Variants of a minibinder designed against Nocardiopsis UbiE

The target was the ubiquinone/menaquinone biosynthesis C-methylase UbiE from Nocardiopsis.

Target sequence: MVSTAGEDMNVRRPWTGRGRAEPWEGPALRRTREILCAGARERTLEVGVGTGANLRYYPPQVRLTAIDTDSAALASARKRSEELGLVARFTEGDALSLDFPDEGFETVVCMLALDTVDDRARALREMYRVLVPGGRLLAAERIPRARLLPRLSARRREHRRAPREEAAEAGFRVGHHDRLFFGTVERMVAHRP

Starting binder sequence: PTDEQLEIFLDMEDGLFALEKLKASVIKRMKSGDKEKTLEAIDEAYESLYKITEKYEKKYIAQ

The two are predicted to dock like this:
Amino acid sequence: MVSTAGEDMNVRRPWTGRGRAEPWEGPALRRTREILCAGARERTLEVGVGTGANLRYYPPQVRLTAIDTDSAALASARKRSEELGLVARFTEGDALSLDFPDEGFETVVCMLALDTVDDRARALREMYRVLVPGGRLLAAERIPRARLLPRLSARRREHRRAPREEAAEAGFRVGHHDRLFFGTVERMVAHRP
Amino acid sequence: PTDEQLEIFLDMEDGLFALEKLKASVIKRMKSGDKEKTLEAIDEAYESLYKITEKYEKKYIAQ
Repeated sequence: MVSTAGEDMNVRRPWTGRGRAEPWEGPALRRTREILCAGARERTLEVGVGTGANLRYYPPQVRLTAIDTDSAALASARKRSEELGLVARFTEGDALSLDFPDEGFETVVCMLALDTVDDRARALREMYRVLVPGGRLLAAERIPRARLLPRLSARRREHRRAPREEAAEAGFRVGHHDRLFFGTVERMVAHRP
Repeated sequence: PTDEQLEIFLDMEDGLFALEKLKASVIKRMKSGDKEKTLEAIDEAYESLYKITEKYEKKYIAQ
């Protein structure tokens, strides 16, 4: 994402908008990142930070910790954080076994990361574990095709649940939720009771 | 919309996400030589597919 080639600070005019604005994300993804990250407060964990597409949207007062399994992605995210002047900690980590204490974060952010893990329920239970009571999961995840096309995928209908249903099964109380990106991405705010 | 039209629409969506993954891969793995030109080409492909997807959605899905 910023992008980019842009991994250094000497951005030139021709690529600044493309590398920094992530124009290929479309309006819904950019808006989703803005809305999700704007809700982050206090100690915040981002699970699946990738190359750092969300970083520019965090309020500066947030105490950000960000993890991914991909060390090359983390290197890009760390460089982007430096370019933005954002103070954050980047650590290689596995969403299925978060190396953090119980109840260590007020906010967990998870965007388009659940499709990258083998056990989505376990990842959500780990996110629940590391949140304080009253803490929030801010998530945006793809709705499974089997959910969107039930008549063509009847054998697989029970294979996938909507992301908000998975969060509820992990113990979250799901509050606000809606659909974005032509109705195929589910965004939610969920609380650890 | 018909089941076939919905399936084609979801395939277009998968293509958009595949381009996003390709862009991320280029950002983190590719050396700086032609990296900027490659990212630009990916952005152009994404924009083109996004426009087609949007037209298809308006014509066949949202009706």

All structures and effects on binding were computed predictions, and none was measured.

In trial 1, D11L/E20I was evaluated against the starting design, and the predicted effect on binding was unfavorable. In the binder's first helix, Asp11 had formed a salt bridge with target Arg145, and Glu20 had rested against target Leu29. The variant could not be placed reliably on the target, so the cause remained unclear.

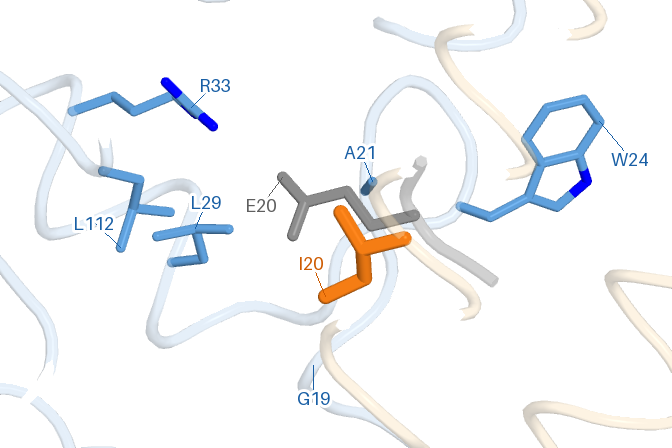
E20I is shown with the old side chain in gray, the new one in orange, and target residues including Trp24, Leu29 and Arg33 in blue. Here and below, any dashes link polar atoms that lie close in one sampled model; the text follows the consensus of the predictions, so the two can differ.

With D3E/K28A installed in trial 2, the design was predicted to be a far superior binder. The longer Glu3 exchanged a salt bridge with target Arg151 for hydrogen bonds to the target backbone at Arg151 and Leu152. Binder Lys28 had contacted target Thr51, Asp70, Ala72 and Ala73, whereas Ala28 touched only Ala72. The smaller side chain may have let the helix settle, since binder Ile27 gained a backbone hydrogen bond to target Ser76. Either mutation could have been responsible, and both were carried forward.

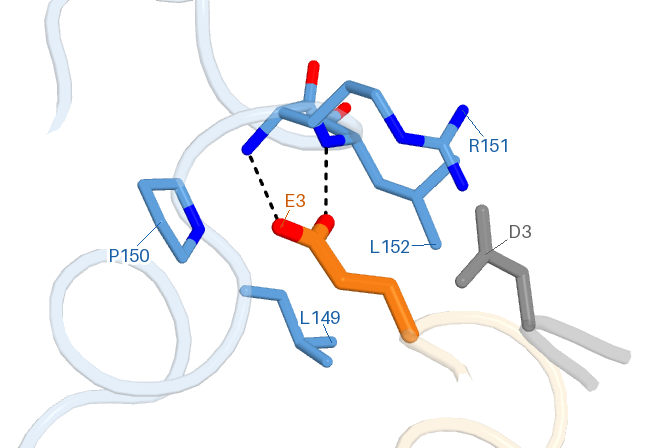
D3E is shown with target Leu149, Pro150, Arg151 and Leu152.

In the F17L/A28M variant of trial 3, predicted recognition of the target was far poorer than in the best design so far. Binder Phe17 had lain against target Leu112, Arg142 and Phe181, but leucine reached only Arg142. Met28 added contacts with target Thr51 and Ala73, while binder Ile27 lost its hold on the target and binder Arg29 its salt bridge to target Asp70. Too little bulk at position 17, too much at 28, or both may have been responsible.

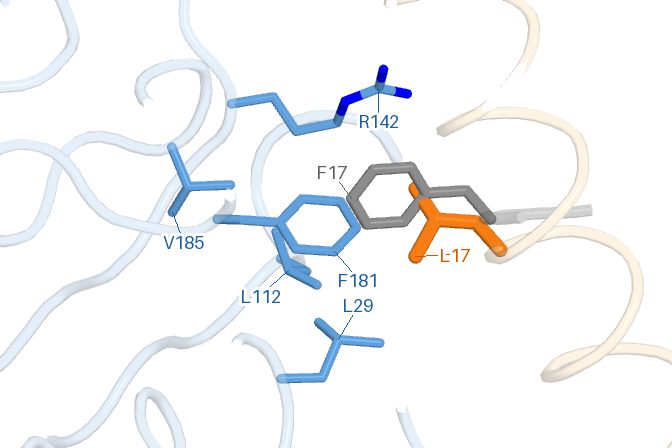
F17L is shown with target Leu112, Arg142 and Phe181.

Trial 4 evaluated E20M/E57Y, and the prediction for binding was favorable. Binder Glu20 had by then no persistent partner, whereas Met20 met target Glu25 and Leu29, plausibly suiting that acidic and nonpolar pair better than a carboxylate did. In the second helix, Tyr57 retained the contact with target Phe182 and offered it an aromatic ring. Binder Tyr46 gained a hydrogen bond to the backbone of target Glu25, although binder Glu3 lost its bonds to the target backbone. Both mutations were kept.

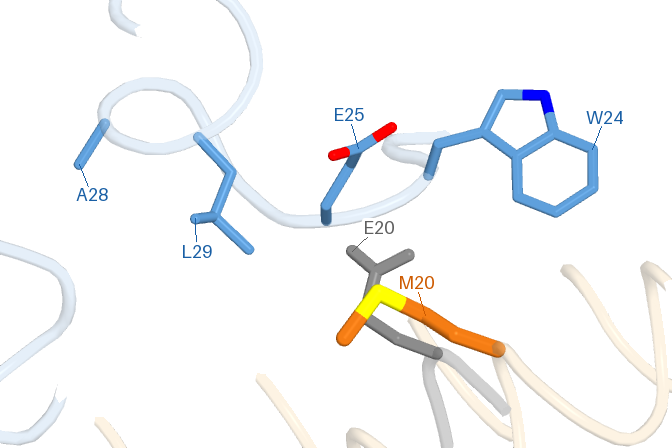
E20M is shown with target Trp24, Glu25 and Leu29.

With L6F/F9W in trial 5, binding was expected to be far inferior. Binder Leu6 had contacted target Leu149 and Pro150, and binder Phe9 had contacted target Phe182 and Thr184. No dependable complex emerged, suggesting that at least one site could not accommodate a larger side chain.

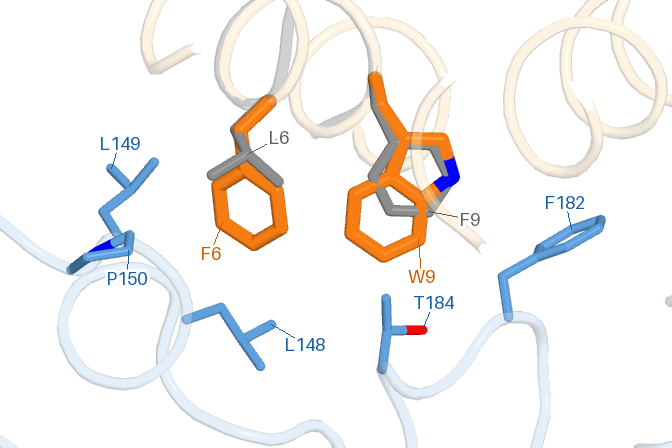
L6F/F9W is overlaid on the earlier design's pose beside target Leu149, Pro150, Phe182 and Thr184.

In the D11N/K23Y variant of trial 6, modelled recognition was far poorer, and the binder's placement was uncertain. Asparagine removed the charge that had paired with target Arg145, while tyrosine replaced a flexible lysine lying against target Trp24. This trial alone could not separate their effects.

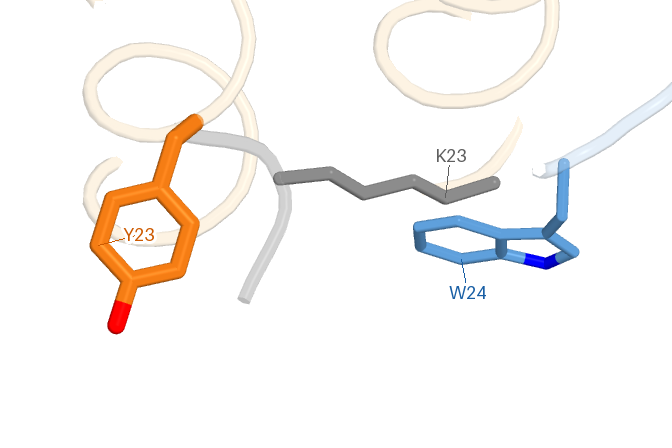
K23Y is overlaid on the earlier design's pose beside target Trp24.

Trial 7 assessed K23Y/Y56F, and the predicted effect was strongly unfavorable, again without a well-defined complex. Binder Tyr56 had made no lasting target contact, so suspicion fell on the shared K23Y, whose rigid ring may have fitted poorly beside target Trp24.

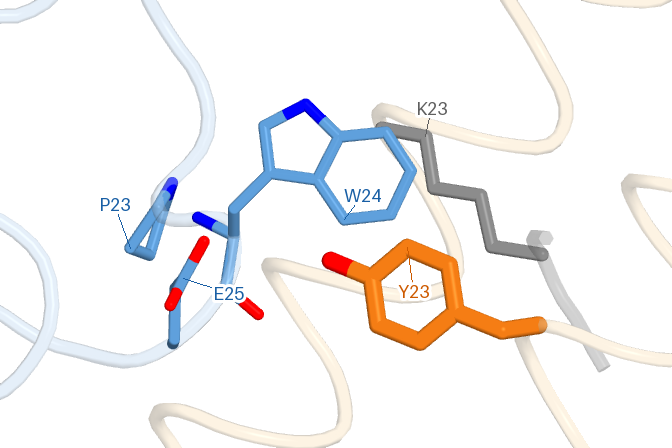
K23Y is overlaid on the earlier design's pose beside target Pro23, Trp24 and Glu25.

With E7R/I27E installed in trial 8, the binder was predicted to be roughly equivalent to the best design so far. Binder Glu7 had paired with target Arg145 and touched target Leu149, but Arg7 only grazed them. Glu27 gave up the backbone hydrogen bond to target Ser76 for a hydrogen bond to target Thr51 and a salt bridge with target Arg80. Gains and losses may have balanced, and neither mutation was kept.

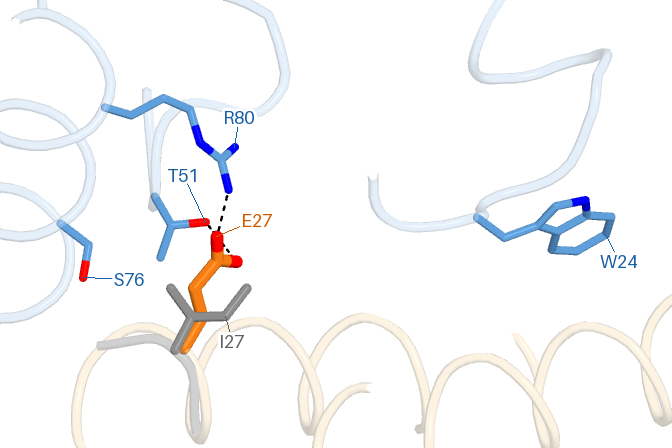
I27E is shown with target Thr51, Ser76 and Arg80.

In the E7K/K23Y variant of trial 9, predicted recognition was far poorer, and no reliable placement was found. Lys7 reversed the charge facing target Arg145, but a similar reversal had just been tolerated. K23Y had now fared badly with three different partners and was the likelier cause.

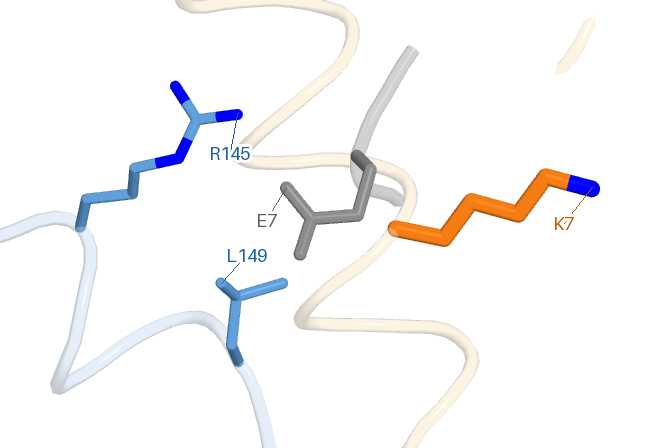
E7K is overlaid on the earlier design's pose beside target Arg145 and Leu149.

Trial 10 evaluated A24L/Y50L, and the computed effect on binding was unfavorable. Leu24 made fuller contact with target Thr51 than alanine had. However, binder Tyr50 had spanned target Met9, Gly26, Phe181 and Phe182, and leucine retained only Phe182. Binder Tyr46 also parted from target Trp24. The loss of broad aromatic packing may have outweighed the added contact.

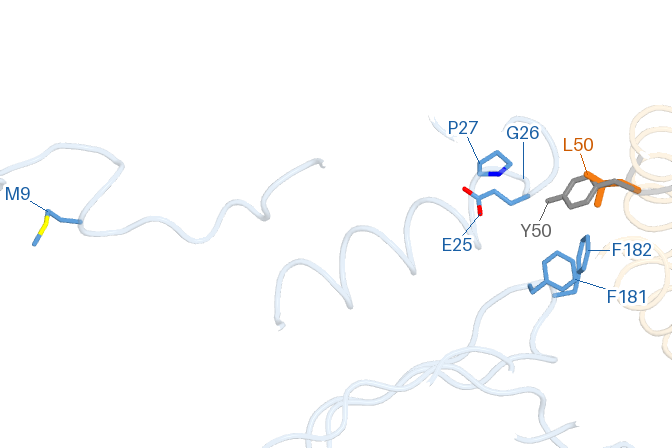
Y50L is shown with target Met9, Gly26, Phe181 and Phe182.

With E7D/Y46F in trial 11, the design was expected to bind about equally well. The shorter Asp7 preserved the salt bridge to target Arg145. Phe46 still lay against target Trp24 and Glu25 but, lacking a hydroxyl, lost the hydrogen bond to the latter's backbone. The ring thus seemed sufficient in this pairing, and the variant was not adopted.

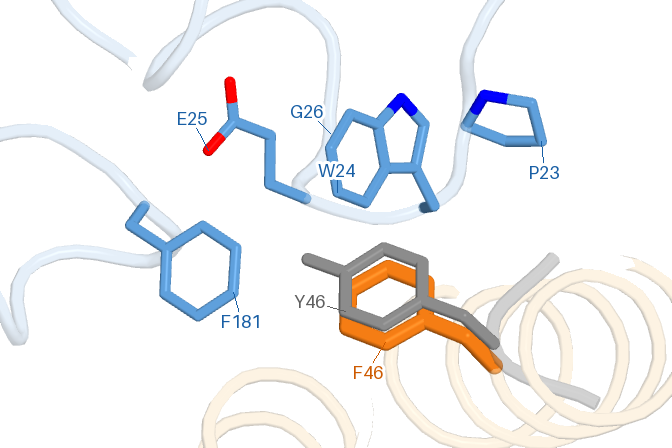
Y46F is shown with target Trp24, Glu25 and Gly26.

In the R29Y/T53V variant of trial 12, modelled recognition was far poorer. Binder Arg29 had formed a salt bridge with target Asp70 and touched target Ala72, while binder Thr53 had adjoined target Phe182. Tyrosine could not supply that charge pair, a plausible cause, although the complex was too uncertain to inspect.

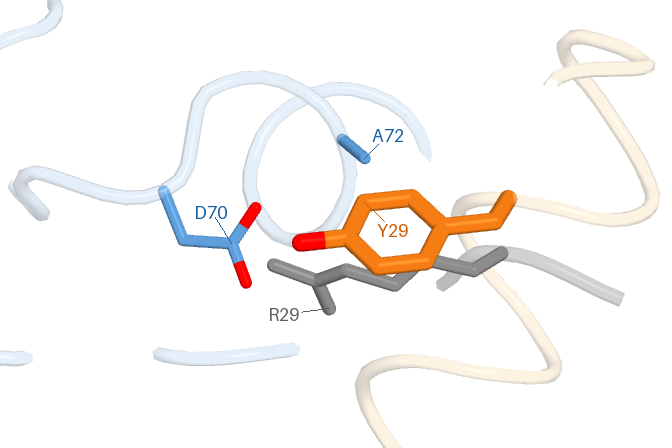
R29Y is overlaid on the earlier design's pose beside target Asp70 and Ala72.

Trial 13 assessed E7R/M20R, and the prediction was approximately neutral. Arg7 again made only glancing contact. Arg20 left target Leu29, met target Trp24 and formed a salt bridge with target Glu25, but approached the like charge of target Arg33. Binder Tyr46 also lost its contacts with target Glu25. These changes may have cancelled, and neither mutation was retained.

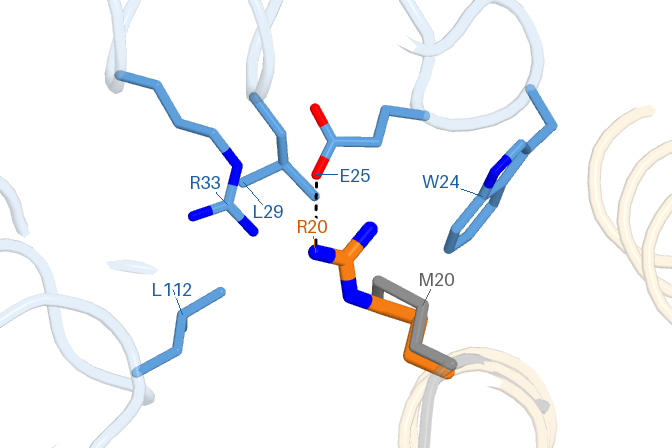
M20R is shown with target Trp24, Glu25, Leu29 and Arg33.

With E7K/A28S installed in trial 14, predicted binding was about equivalent. Lys7 lost the salt bridge to target Arg145, further suggesting that this pairing was dispensable. Ser28, little larger than alanine, maintained the contact with target Ala72. The best design so far was unchanged.

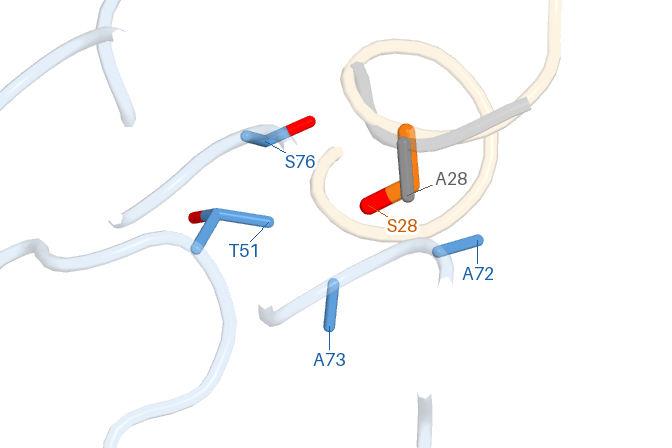
A28S is shown with target Thr51, Ala72, Ala73 and Ser76.

In the E13I/D43N variant of trial 15, predicted recognition improved over the best design so far. Ile13 surrendered the glutamate's salt bridge to target Arg142 and hydrogen bond to target Thr184, but nestled against target Phe181, Phe182 and Thr184, a largely nonpolar patch that probably suited it. Binder Asp43 had lacked a stable partner, whereas Asn43 touched and hydrogen-bonded to target Trp24. Their contributions were not separated, and both were carried forward.

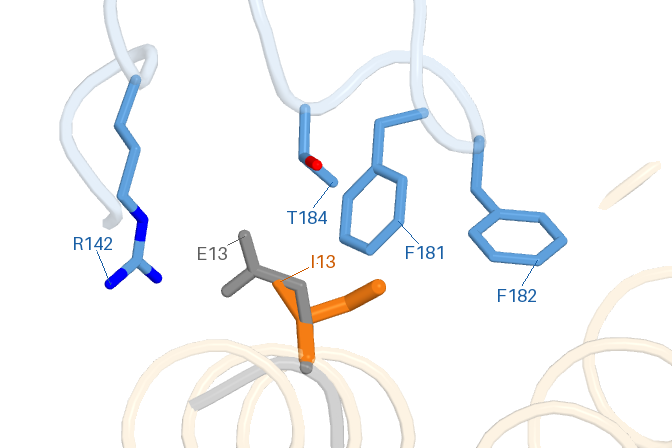
E13I is shown with target Arg142, Phe181, Phe182 and Thr184.

Trial 16 evaluated D11W/N43F, and the computed effect on binding was about neutral. Trp11 only brushed target Arg145, which lost its salt bridges to binder positions 7 and 11. Phe43 traded its predecessor's hydrogen bond for packing against target Trp15 and Trp24. Either aromatic contact compensated or the lost bonds contributed little. Neither mutation was kept.

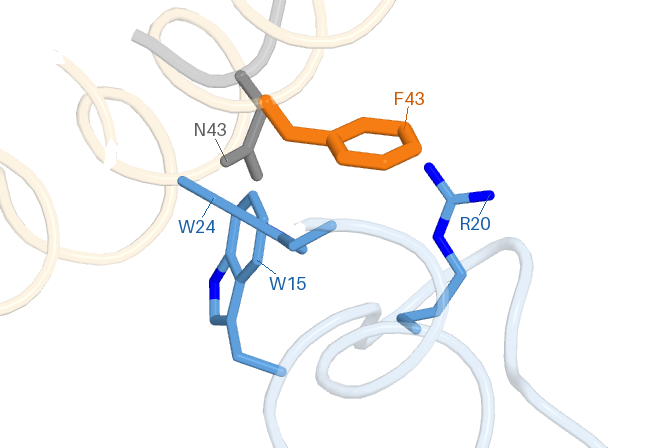
N43F is shown with target Trp15, Arg20 and Trp24.

With R29Y/Y57F in trial 17, the binder was predicted to be far inferior and had no well-defined position on the target. Y57F removed only a hydroxyl from the ring that had contacted target Phe182, whereas R29Y again removed the charge facing target Asp70. Together with trial 12, this implicated R29Y without isolating it.

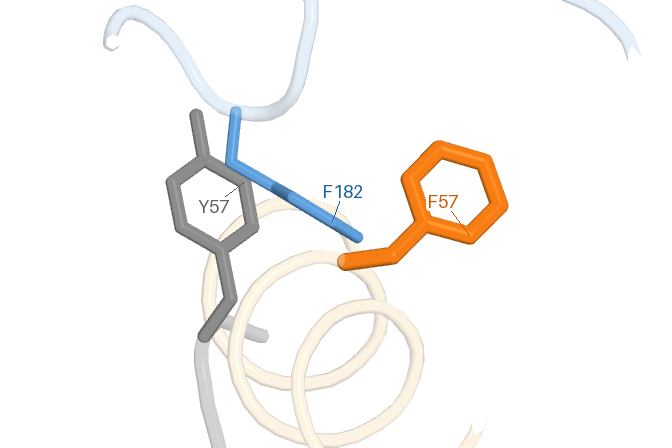
Y57F is overlaid on the earlier design's pose beside target Phe182.

In the F17L/I27G variant of trial 18, predicted recognition was far poorer. Leu17 touched target Arg142 and Phe181 but again failed to reach target Leu112. Gly27 lost the packing against target Thr51 and the hydrogen bond to target Ser76, and may also have destabilized the helix. Either mutation could have contributed.

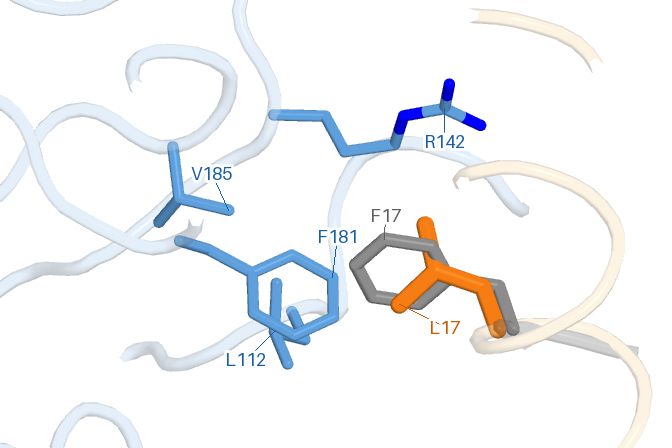
F17L is shown with target Leu112, Arg142, Phe181 and Val185.

The best design overall came from trial 15 and carried D3E/E13I/E20M/K28A/D43N/E57Y. It had a confidently modelled interface and was predicted to bind far better than the starting design.

Final binder sequence: PTEEQLEIFLDMIDGLFALMKLKASVIARMKSGDKEKTLEAINEAYESLYKITEKYYKKYIAQ

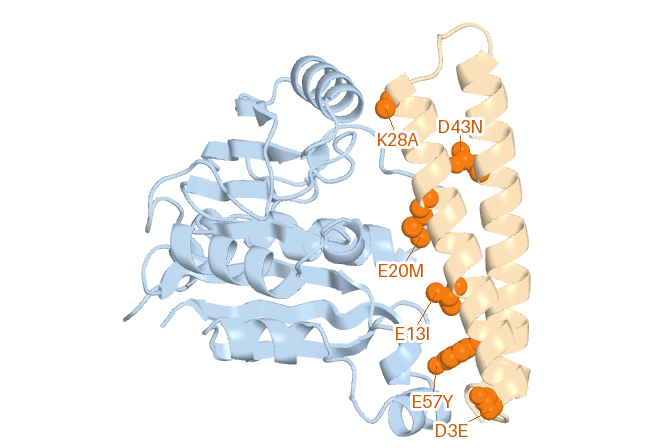
The final complex is shown with the target in pale blue, the binder in pale orange, and side chains differing from the start as orange spheres.

Overall, the predictions favored nonpolar and aromatic coverage of target Phe181 and Phe182, supplied by binder Phe9, Ile13, Leu16, Phe17, Tyr50 and Tyr57, with binder Leu6 and Leu10 against target Leu149. Around target Trp24, they favored binder Met20, Lys23, Asn43 and an aromatic ring at position 46, although variants with Arg20 or Phe43 fared similarly. Near target Asp70 and Ala72, they favored a small residue at binder position 28 followed by arginine. Binder Glu3 paired with target Arg151, and binder Asp14, which was never varied, with target Arg142 and Arg145. The acidic side chains at binder positions 7 and 11 appeared replaceable.

The predictions argued against tyrosine at binder position 23 or 29 and leucine at 17, each of which recurred in much poorer variants. They gave weaker grounds for avoiding larger residues at 6 and 9 together, D11L/E20I, methionine at 28, glycine at 27 and leucine at 50. Because every trial combined two mutations, these preferences for individual positions remained inferences.